# Minibinder design against a Zooshikella hydrogenase maturation protease

The target is a hydrogenase maturation protease from Zooshikella, or possibly one domain of it. Its site centres on a strand running from Gln77 to Leu82, the loop after it, and a nearby stretch bearing Lys153, Lys156, Met157 and Lys160.

Target sequence: MLTKEKIVRIICLGNPLHGDDGIGFHIFNRLQHQYTWPPHIELIDGGTGGITLIPCFFHCHKVIMIDAVNNPSQAGQLTCYLNIDPHLFSETLVNNRAFEHGGNVTSLLELLTLSGAPTPCIDIVTIAGCNFNAYNHQLSEAVSHRLPTICAKLYKMICK

Starting binder, 64 residues: MSDYSYYQIYLYESDEKITLIIYLKTEDGEELVGQGEFSPDQLDEIYDFIFELAENKTTVALEI

Co-folded model of the target and the binder:
């Protein structure tokens, strides 16, 4: 029987109907269908986020959030922010990179902070995208080409 | 000062070597803390180091 102190939750965020904002959805599908996960790792399709995801932060050791950032010059770039302080997150990391402000991750962390609940260890994974057009229901070629490599690296890092 | 600091790490893999570059980032800028080249066989040990650094109450931004 696994204890809640060992549980790791992976929350994939994004809207697959808006081009590269669908990166999290496509990562979720690949990770869920092409990899085998130990029982203490829970993979969650978080959709566009929101308050309904707040319970995912309870009774676990770590939450890993995966989302796109709008950074066309670095399309496909994988960045991992390890051990984030949710109360201090937004200003420095957003200003340092073209990290999507007002995005799914930032909004969820703000809600979590307002809840006042104890937080697990929090990691944030971003993948740079270049096309967030609402009329584009597919990942850009640059991002799509990198998806298998991104998922392989994530699996190795998460299961290590 | 209401600042915080974090480590920015760049990890560049090739068939011949792994390059690791570490900066300490603060509100005032960045400072090179260290860098090195490693054998590709050392990738797991490098990840162990990075995760241990993050576990010591320090945020790490890792570009791969």
């Amino acid at each position: 029987m696994l204890t809640k102190e060992k549980i790791v939750r992976i929350i994939c965020l994004g809207n697959p109907l808006h081009g590269d904002d669908g990166i999290g959805f496509h990562i979720f599908n690949r990770l869920q269908h092409q990899y085998t996960w130990p029982p203490h790792i829970e993979l969650i399709d978080g959709g566009t986020g929101g308050i309904t995801l707040i319970p995912c932060f309870f009774h676990c050791h770590k939450v890993i959030m995966i989302d796109a950032v709008n950074n066309p010059s670095q399309a496909g770039q994988l960045t991992c922010y390890l051990n984030i302080d949710p109360h201090l997150f937004s200003e420095t990391l957003v200003n340092n990179r073209a990290f999507e402000h007002g995005g799914n991750v930032t909004s969820l962390l703000e809600l979590l902070t307002l809840s006042g609940a104890p937080t697990p260890c929090i990691d944030i994974v971003t993948i740079a995208g270049c096309n967030f057009n609402a009329y584009n229901h597919q990942l850009s070629e640059a991002v799509s080409h990198r998806l298998p490599t991104i998922c392989a690296k994530l699996y190795k890092m998460i299961c290590k | 000062m209401s600042d915080y600091s974090y480590y920015q790490i760049y990890l560049y893999e090739s068939d011949e070597k792994i390059t690791l570059i570490i900066y300490l980032k603060t509100e005032d800028g960045e400072e090179l803390v260290g860098q090195g080249e490693f054998s590709p066989d050392q990738l797991d040990e490098i990840y162990d180091f990075i995760f241990e650094l993050a576990e010591n109450k320090t945020t790490v931004a890792l570009e791969i």

The binder begins with its fourth strand paired to the target strand and its first helix facing the lysines. All structures and binding effects here are computed, not measured. Each round makes substitutions in the working design, the best binder up to that point, and is compared with it.

## 1. Glu63 to Thr, Ile64 to Asn

Predicted binding is essentially unchanged, and neither substitution is kept. On the binder's fourth strand, Thr63 hydrogen-bonds to target Thr79. Asn64 gives up isoleucine's packing against target Leu78 and Met157 but retains the backbone bond to Leu78.

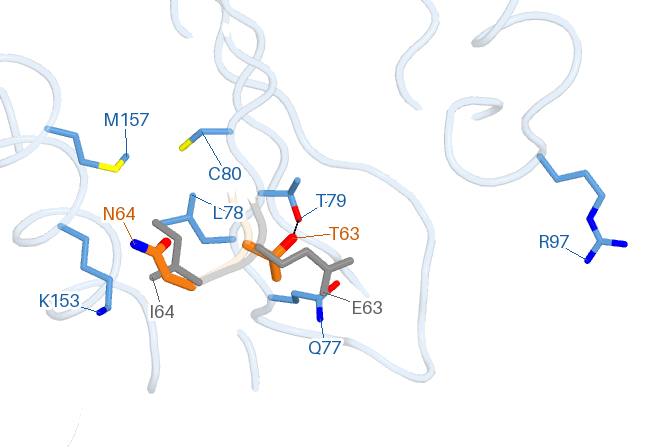
Ile64 to Asn and Glu63 to Thr near target Leu78, Thr79 and Met157, with old side chains gray, new ones orange and target residues blue. Throughout, dashed lines are the polar contacts of just the one model drawn; the text goes by what most predictions agree on, which may be fewer bonds.

## 2. Lys25 to Ala, Tyr47 to Trp

This pair is expected to reduce affinity and is dropped. Binder position 25 makes no lasting contact either way. In the helix, Trp47 still meets target Met157 and Lys160, but salt bridges to target Lys153 and Lys156 disappear, perhaps because the larger ring disturbs the fit.

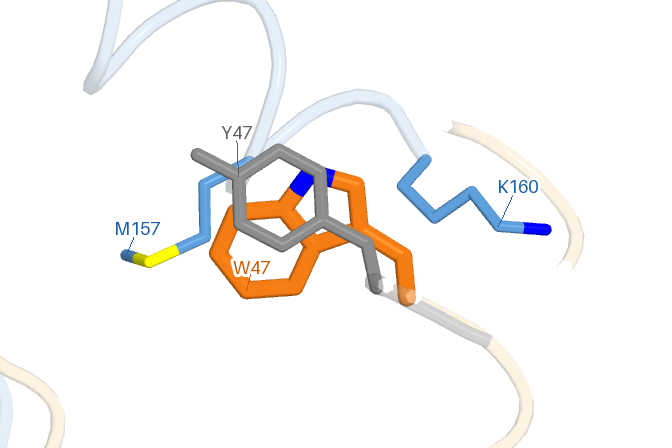
Tyr47 to Trp beside target Met157 and Lys160.

## 3. Lys25 to Ala, Ile64 to Lys

Predicted affinity is much lower, and both are rejected. No reliable complex emerges. Since Asn was tolerated at binder position 64, lost hydrophobic packing seems an insufficient explanation. Positive charge near target Lys153 may hurt, though Ala25 could contribute.

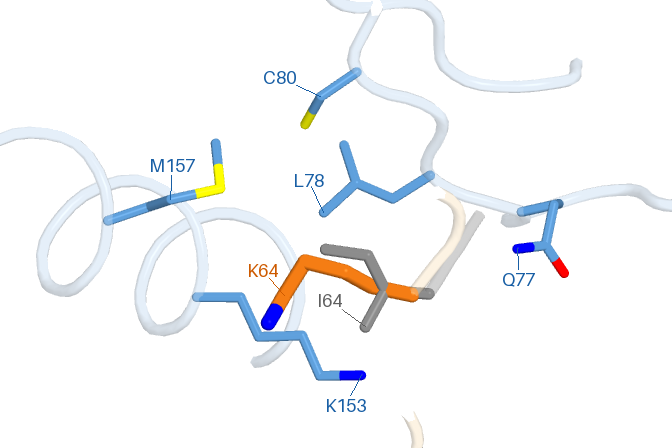
Ile64 to Lys near target Leu78, Lys153 and Met157.

## 4. Lys57 to Ser, Ala61 to Leu

Predicted binding is improved, and both enter the working design. The binder's Leu61 spans target Thr79 and Tyr81, where alanine reached only Tyr81, and its Ile64 gains contact with target Lys153. Ser57, in a loop, loses only a glancing contact with target Asn83. Broader strand packing plausibly helps, but neither substitution is tested alone.

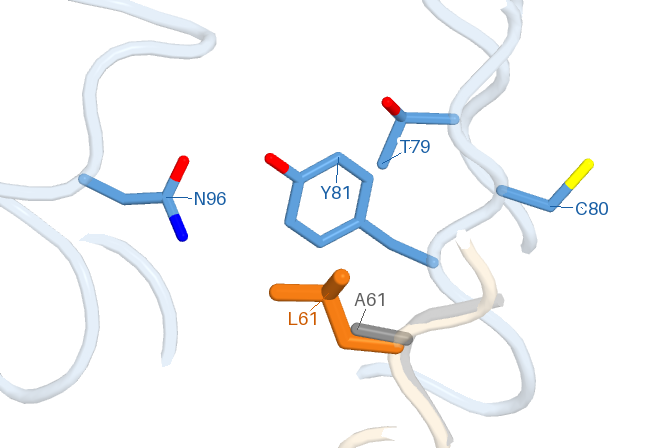
Ala61 to Leu beside target Thr79 and Tyr81.

## 5. Val60 to Met

The substitution is expected to reduce affinity sharply and is not kept. Binder Val60 pairs its backbone with target Leu82 and rests against that side chain. With methionine the binder's placement is uncertain, suggesting that this spot suits a compact, strand-favoring residue.

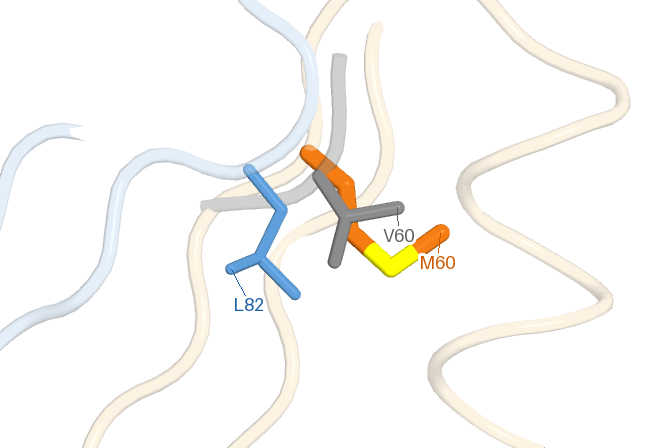
Val60 to Met beside target Leu82.

## 6. Tyr4 to Val, Ala54 to Lys

Predicted binding is greatly reduced, so the pair is discarded. Binder Tyr4 had touched target Thr92, while Ala54, in the helix, sat against target Leu82. The variant gives no dependable structure to inspect. Lysine might crowd that spot or repel target Lys62.

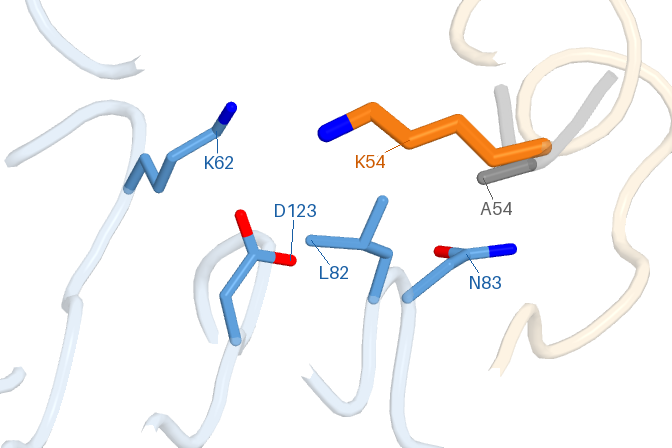
Ala54 to Lys near target Lys62, Leu82, Asn83 and Asp123.

## 7. Tyr47 to Asp, Ala54 to Ser

Predicted affinity is far lower, and neither is retained. Binder Ser54 preserves alanine's contacts. Asp47 forms a salt bridge with target Lys156 but surrenders the ring's packing across Lys156, Met157 and Lys160, and binder Ile64 leaves target Met157. The lost nonpolar cover is the likelier cause.

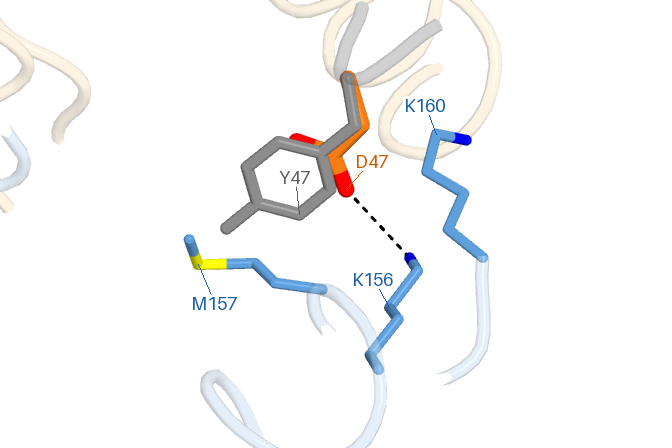
Tyr47 to Asp near target Lys156, Met157 and Lys160.

## 8. Leu61 to Tyr, Leu62 to Pro

Together these are expected to reduce affinity severely, and both are dropped. The complex cannot be modelled with confidence. Binder Leu62 had shared backbone hydrogen bonding with target Cys80, and proline, lacking an amide hydrogen, probably breaks that pairing. The effect of Tyr61 cannot be separated.

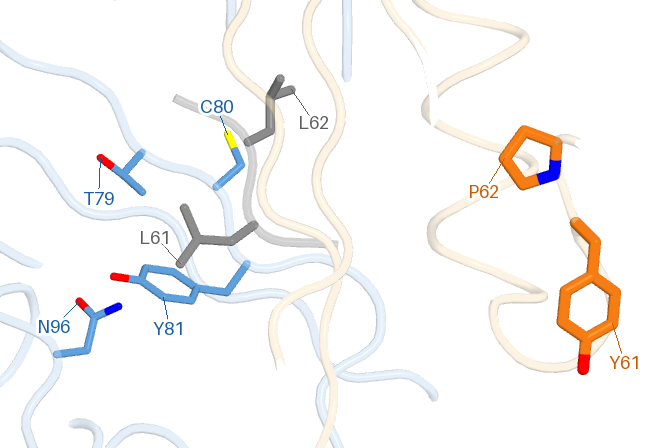
Leu61 to Tyr and Leu62 to Pro, overlaid on the earlier design's pose, near target Thr79, Cys80 and Tyr81.

## 9. Ala54 to Ile, Glu63 to Tyr

Predicted binding is reduced, and the working design stands. Binder Ile54 touches target Leu82 and Asn83 but loses the backbone hydrogen bond to Asn83, while Tyr63 rests on target Thr79. Contacts with target Lys156 and Met157 are lost elsewhere, as though added bulk displaces the helix.

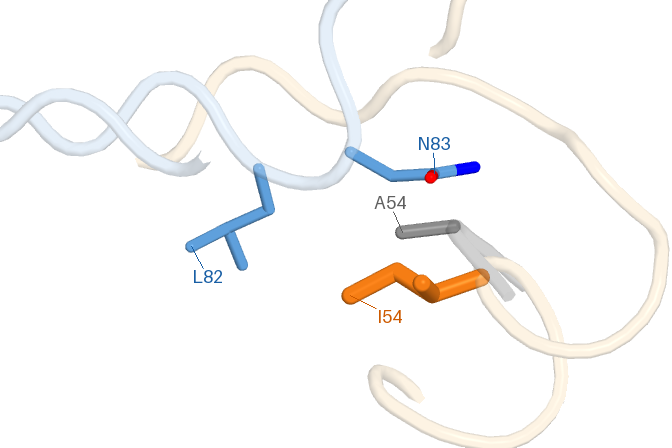
Ala54 to Ile beside target Leu82 and Asn83.

## 10. Ala54 to Glu, Glu63 to Asn

Predicted affinity is lower, so neither carries forward. Binder Glu54 gains a salt bridge to target Lys62 but approaches the like-charged Asp123, and Asn63 hydrogen-bonds to target Thr79. Packing against target Ile84 and Lys153 is lost, which, with the repulsion, may outweigh the new bonds.

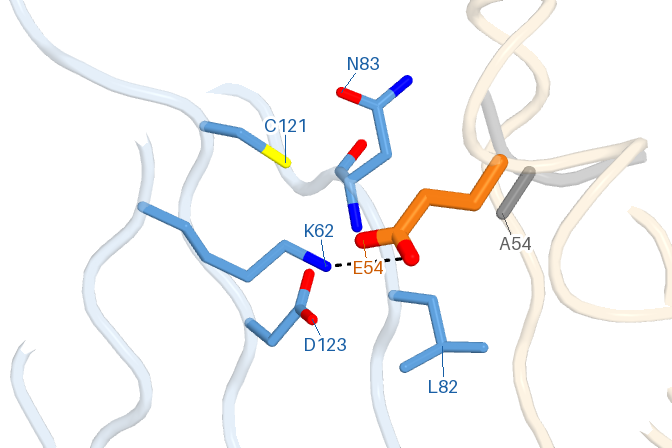
Ala54 to Glu among target Lys62, Leu82, Asn83, Cys121 and Asp123.

## 11. Leu62 to Thr

Predicted binding is greatly improved, and Thr62 joins the working design. The binder's strand slides by one residue. Its Thr62 leaves target Cys80 for Gln77, Leu61 now pairs with Cys80, and Thr59 replaces Val60 opposite target Leu82. Binder Val60 meets target Tyr81, and Thr58 hydrogen-bonds to the backbone of target Asn83. The gain probably comes from this new alignment, which a polar, strand-favoring threonine may encourage.

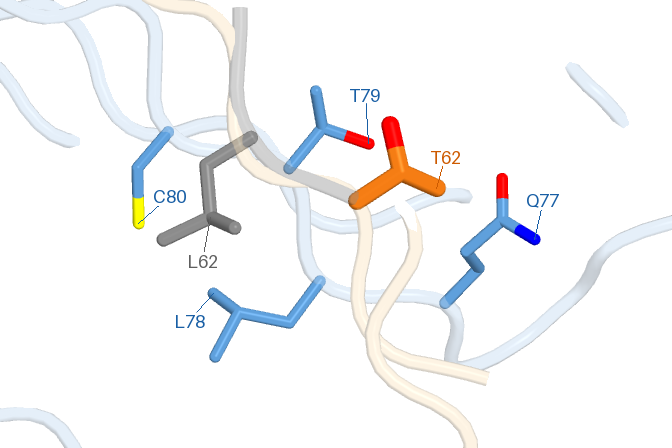
Leu62 to Thr near target Gln77, Leu78, Thr79 and Cys80.

## 12. Glu13 to Asn

This is expected to reduce affinity, so Glu13 stays. From the binder's first strand it forms a salt bridge with target Lys153, which the shorter, neutral asparagine cannot replace. Contacts with target Lys156 and Leu78 also lapse, suggesting that the bridge steadies the wider interface.

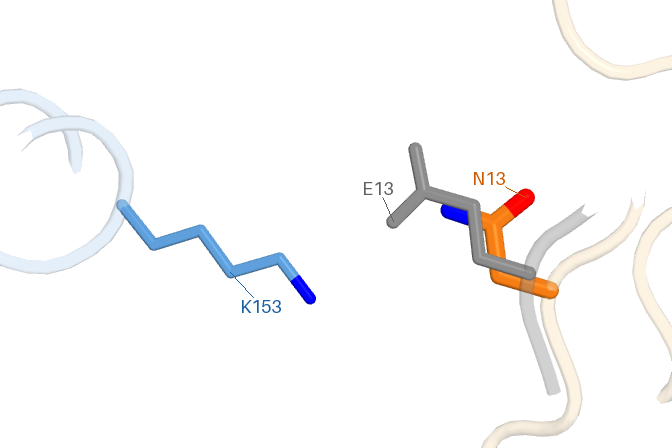
Glu13 to Asn near target Lys153.

## 13. Leu61 to Val

Predicted affinity is about the same, and leucine remains. Either binder residue pairs with target Cys80 through the backbone, so side-chain length seems to matter little in the new alignment.

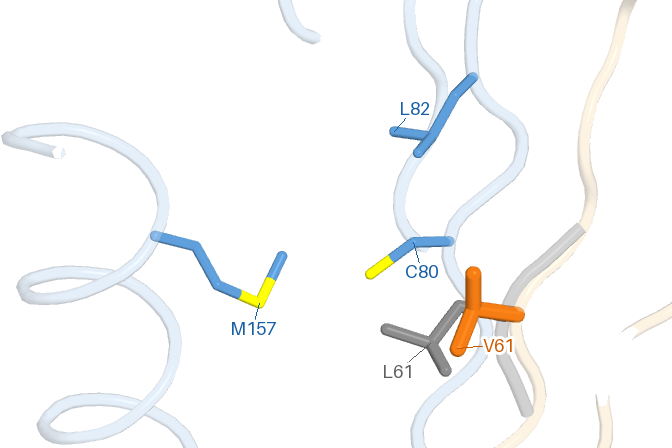
Leu61 to Val near target Cys80, Leu82 and Met157.

## 14. Phe51 to Leu, Thr59 to Val

Predicted affinity is higher, and both are adopted. In the binder's helix, Leu51 keeps contact with target Lys160 but releases Leu82 and Met157. Val59 retains its backbone pairing and adds nonpolar packing against target Leu82, so the two substitutions may be complementary. Binder Asp44 also gains a salt bridge to target Lys160, and Ser57 a backbone hydrogen bond to target Asn83.

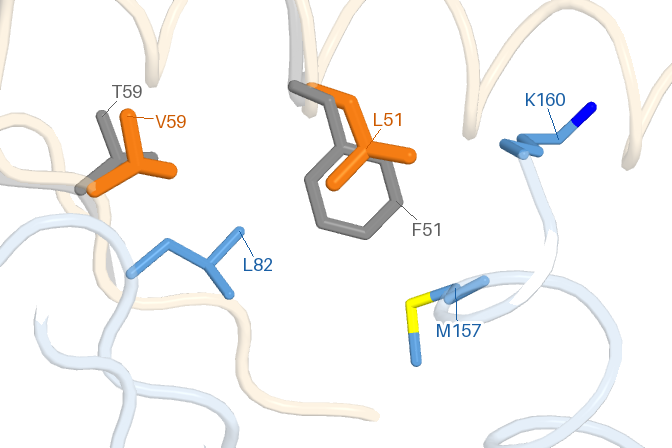
Phe51 to Leu and Thr59 to Val near target Leu82, Met157 and Lys160.

## 15. Ser2 to Asp, Asp48 to Glu

Predicted binding is effectively unchanged, and the pair is set aside. Binder position 2 stays clear of the target. Glu48 touches target Lys160 without aspartate's salt bridge, a loss perhaps cushioned by binder Asp44.

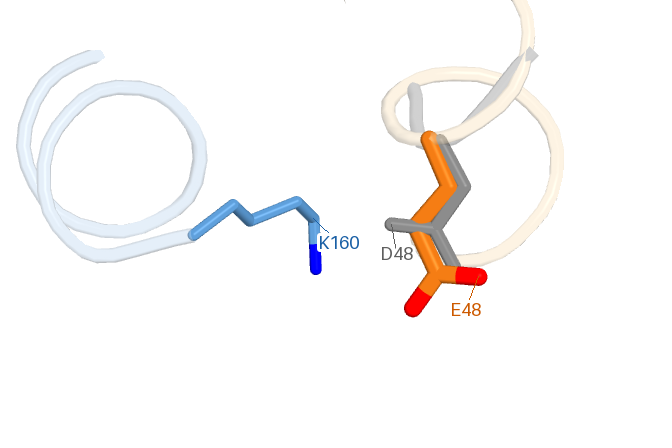
Asp48 to Glu beside target Lys160.

## 16. Tyr4 to Phe

No clear change in affinity is expected, and tyrosine stays. In a binder loop, Tyr4 only grazes target Leu88, whereas Phe4 lies against Leu88 and Thr92. This peripheral packing apparently adds little.

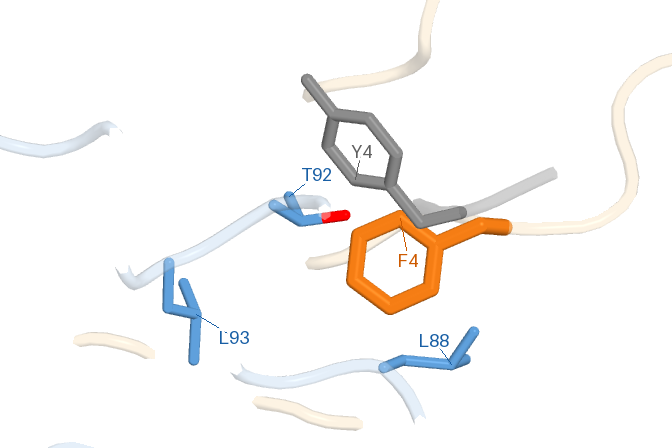
Tyr4 to Phe near target Leu88, Thr92 and Leu93.

## What the predictions favor

The best design comes from round 14 and carries Phe51 to Leu, Lys57 to Ser, Thr59 to Val, Ala61 to Leu and Leu62 to Thr. Its interface is confidently modelled, and its predicted affinity is much higher than at the start.

Final sequence: MSDYSYYQIYLYESDEKITLIIYLKTEDGEELVGQGEFSPDQLDEIYDFILELAENSTVVLTEI

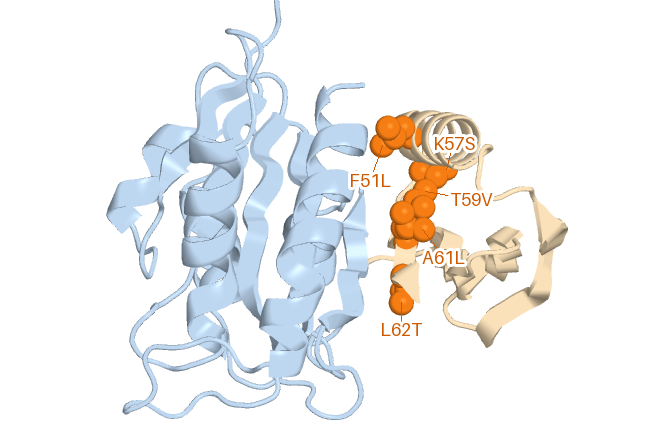
The final complex, with the target pale blue, the binder pale orange and side chains that differ from the start as orange spheres.

The predictions favor strand pairing in which binder positions 59, 61 and 63 bond to the backbones of target Leu82, Cys80 and Leu78. Threonine at 62 promotes that alignment, and either Leu or Val suits 61. Valine at 59, tested together with leucine at 51, supplies nonpolar cover for target Leu82.

Around the target's lysines, the predictions favor binder acids, especially Glu13 opposite Lys153, with Asp44 and Asp48 serving Lys156 and Lys160. Binder Tyr47 covers target Met157 and the neighboring lysine chains, while little Ala54 fits against target Leu82.

Removing the charge at binder position 13 is disfavored, as was methionine at 60 in the original alignment. Proline in the pairing strand, lysine at 64, Trp or Asp at 47 and larger residues at 54 also look worth avoiding, although each was tested only alongside another substitution.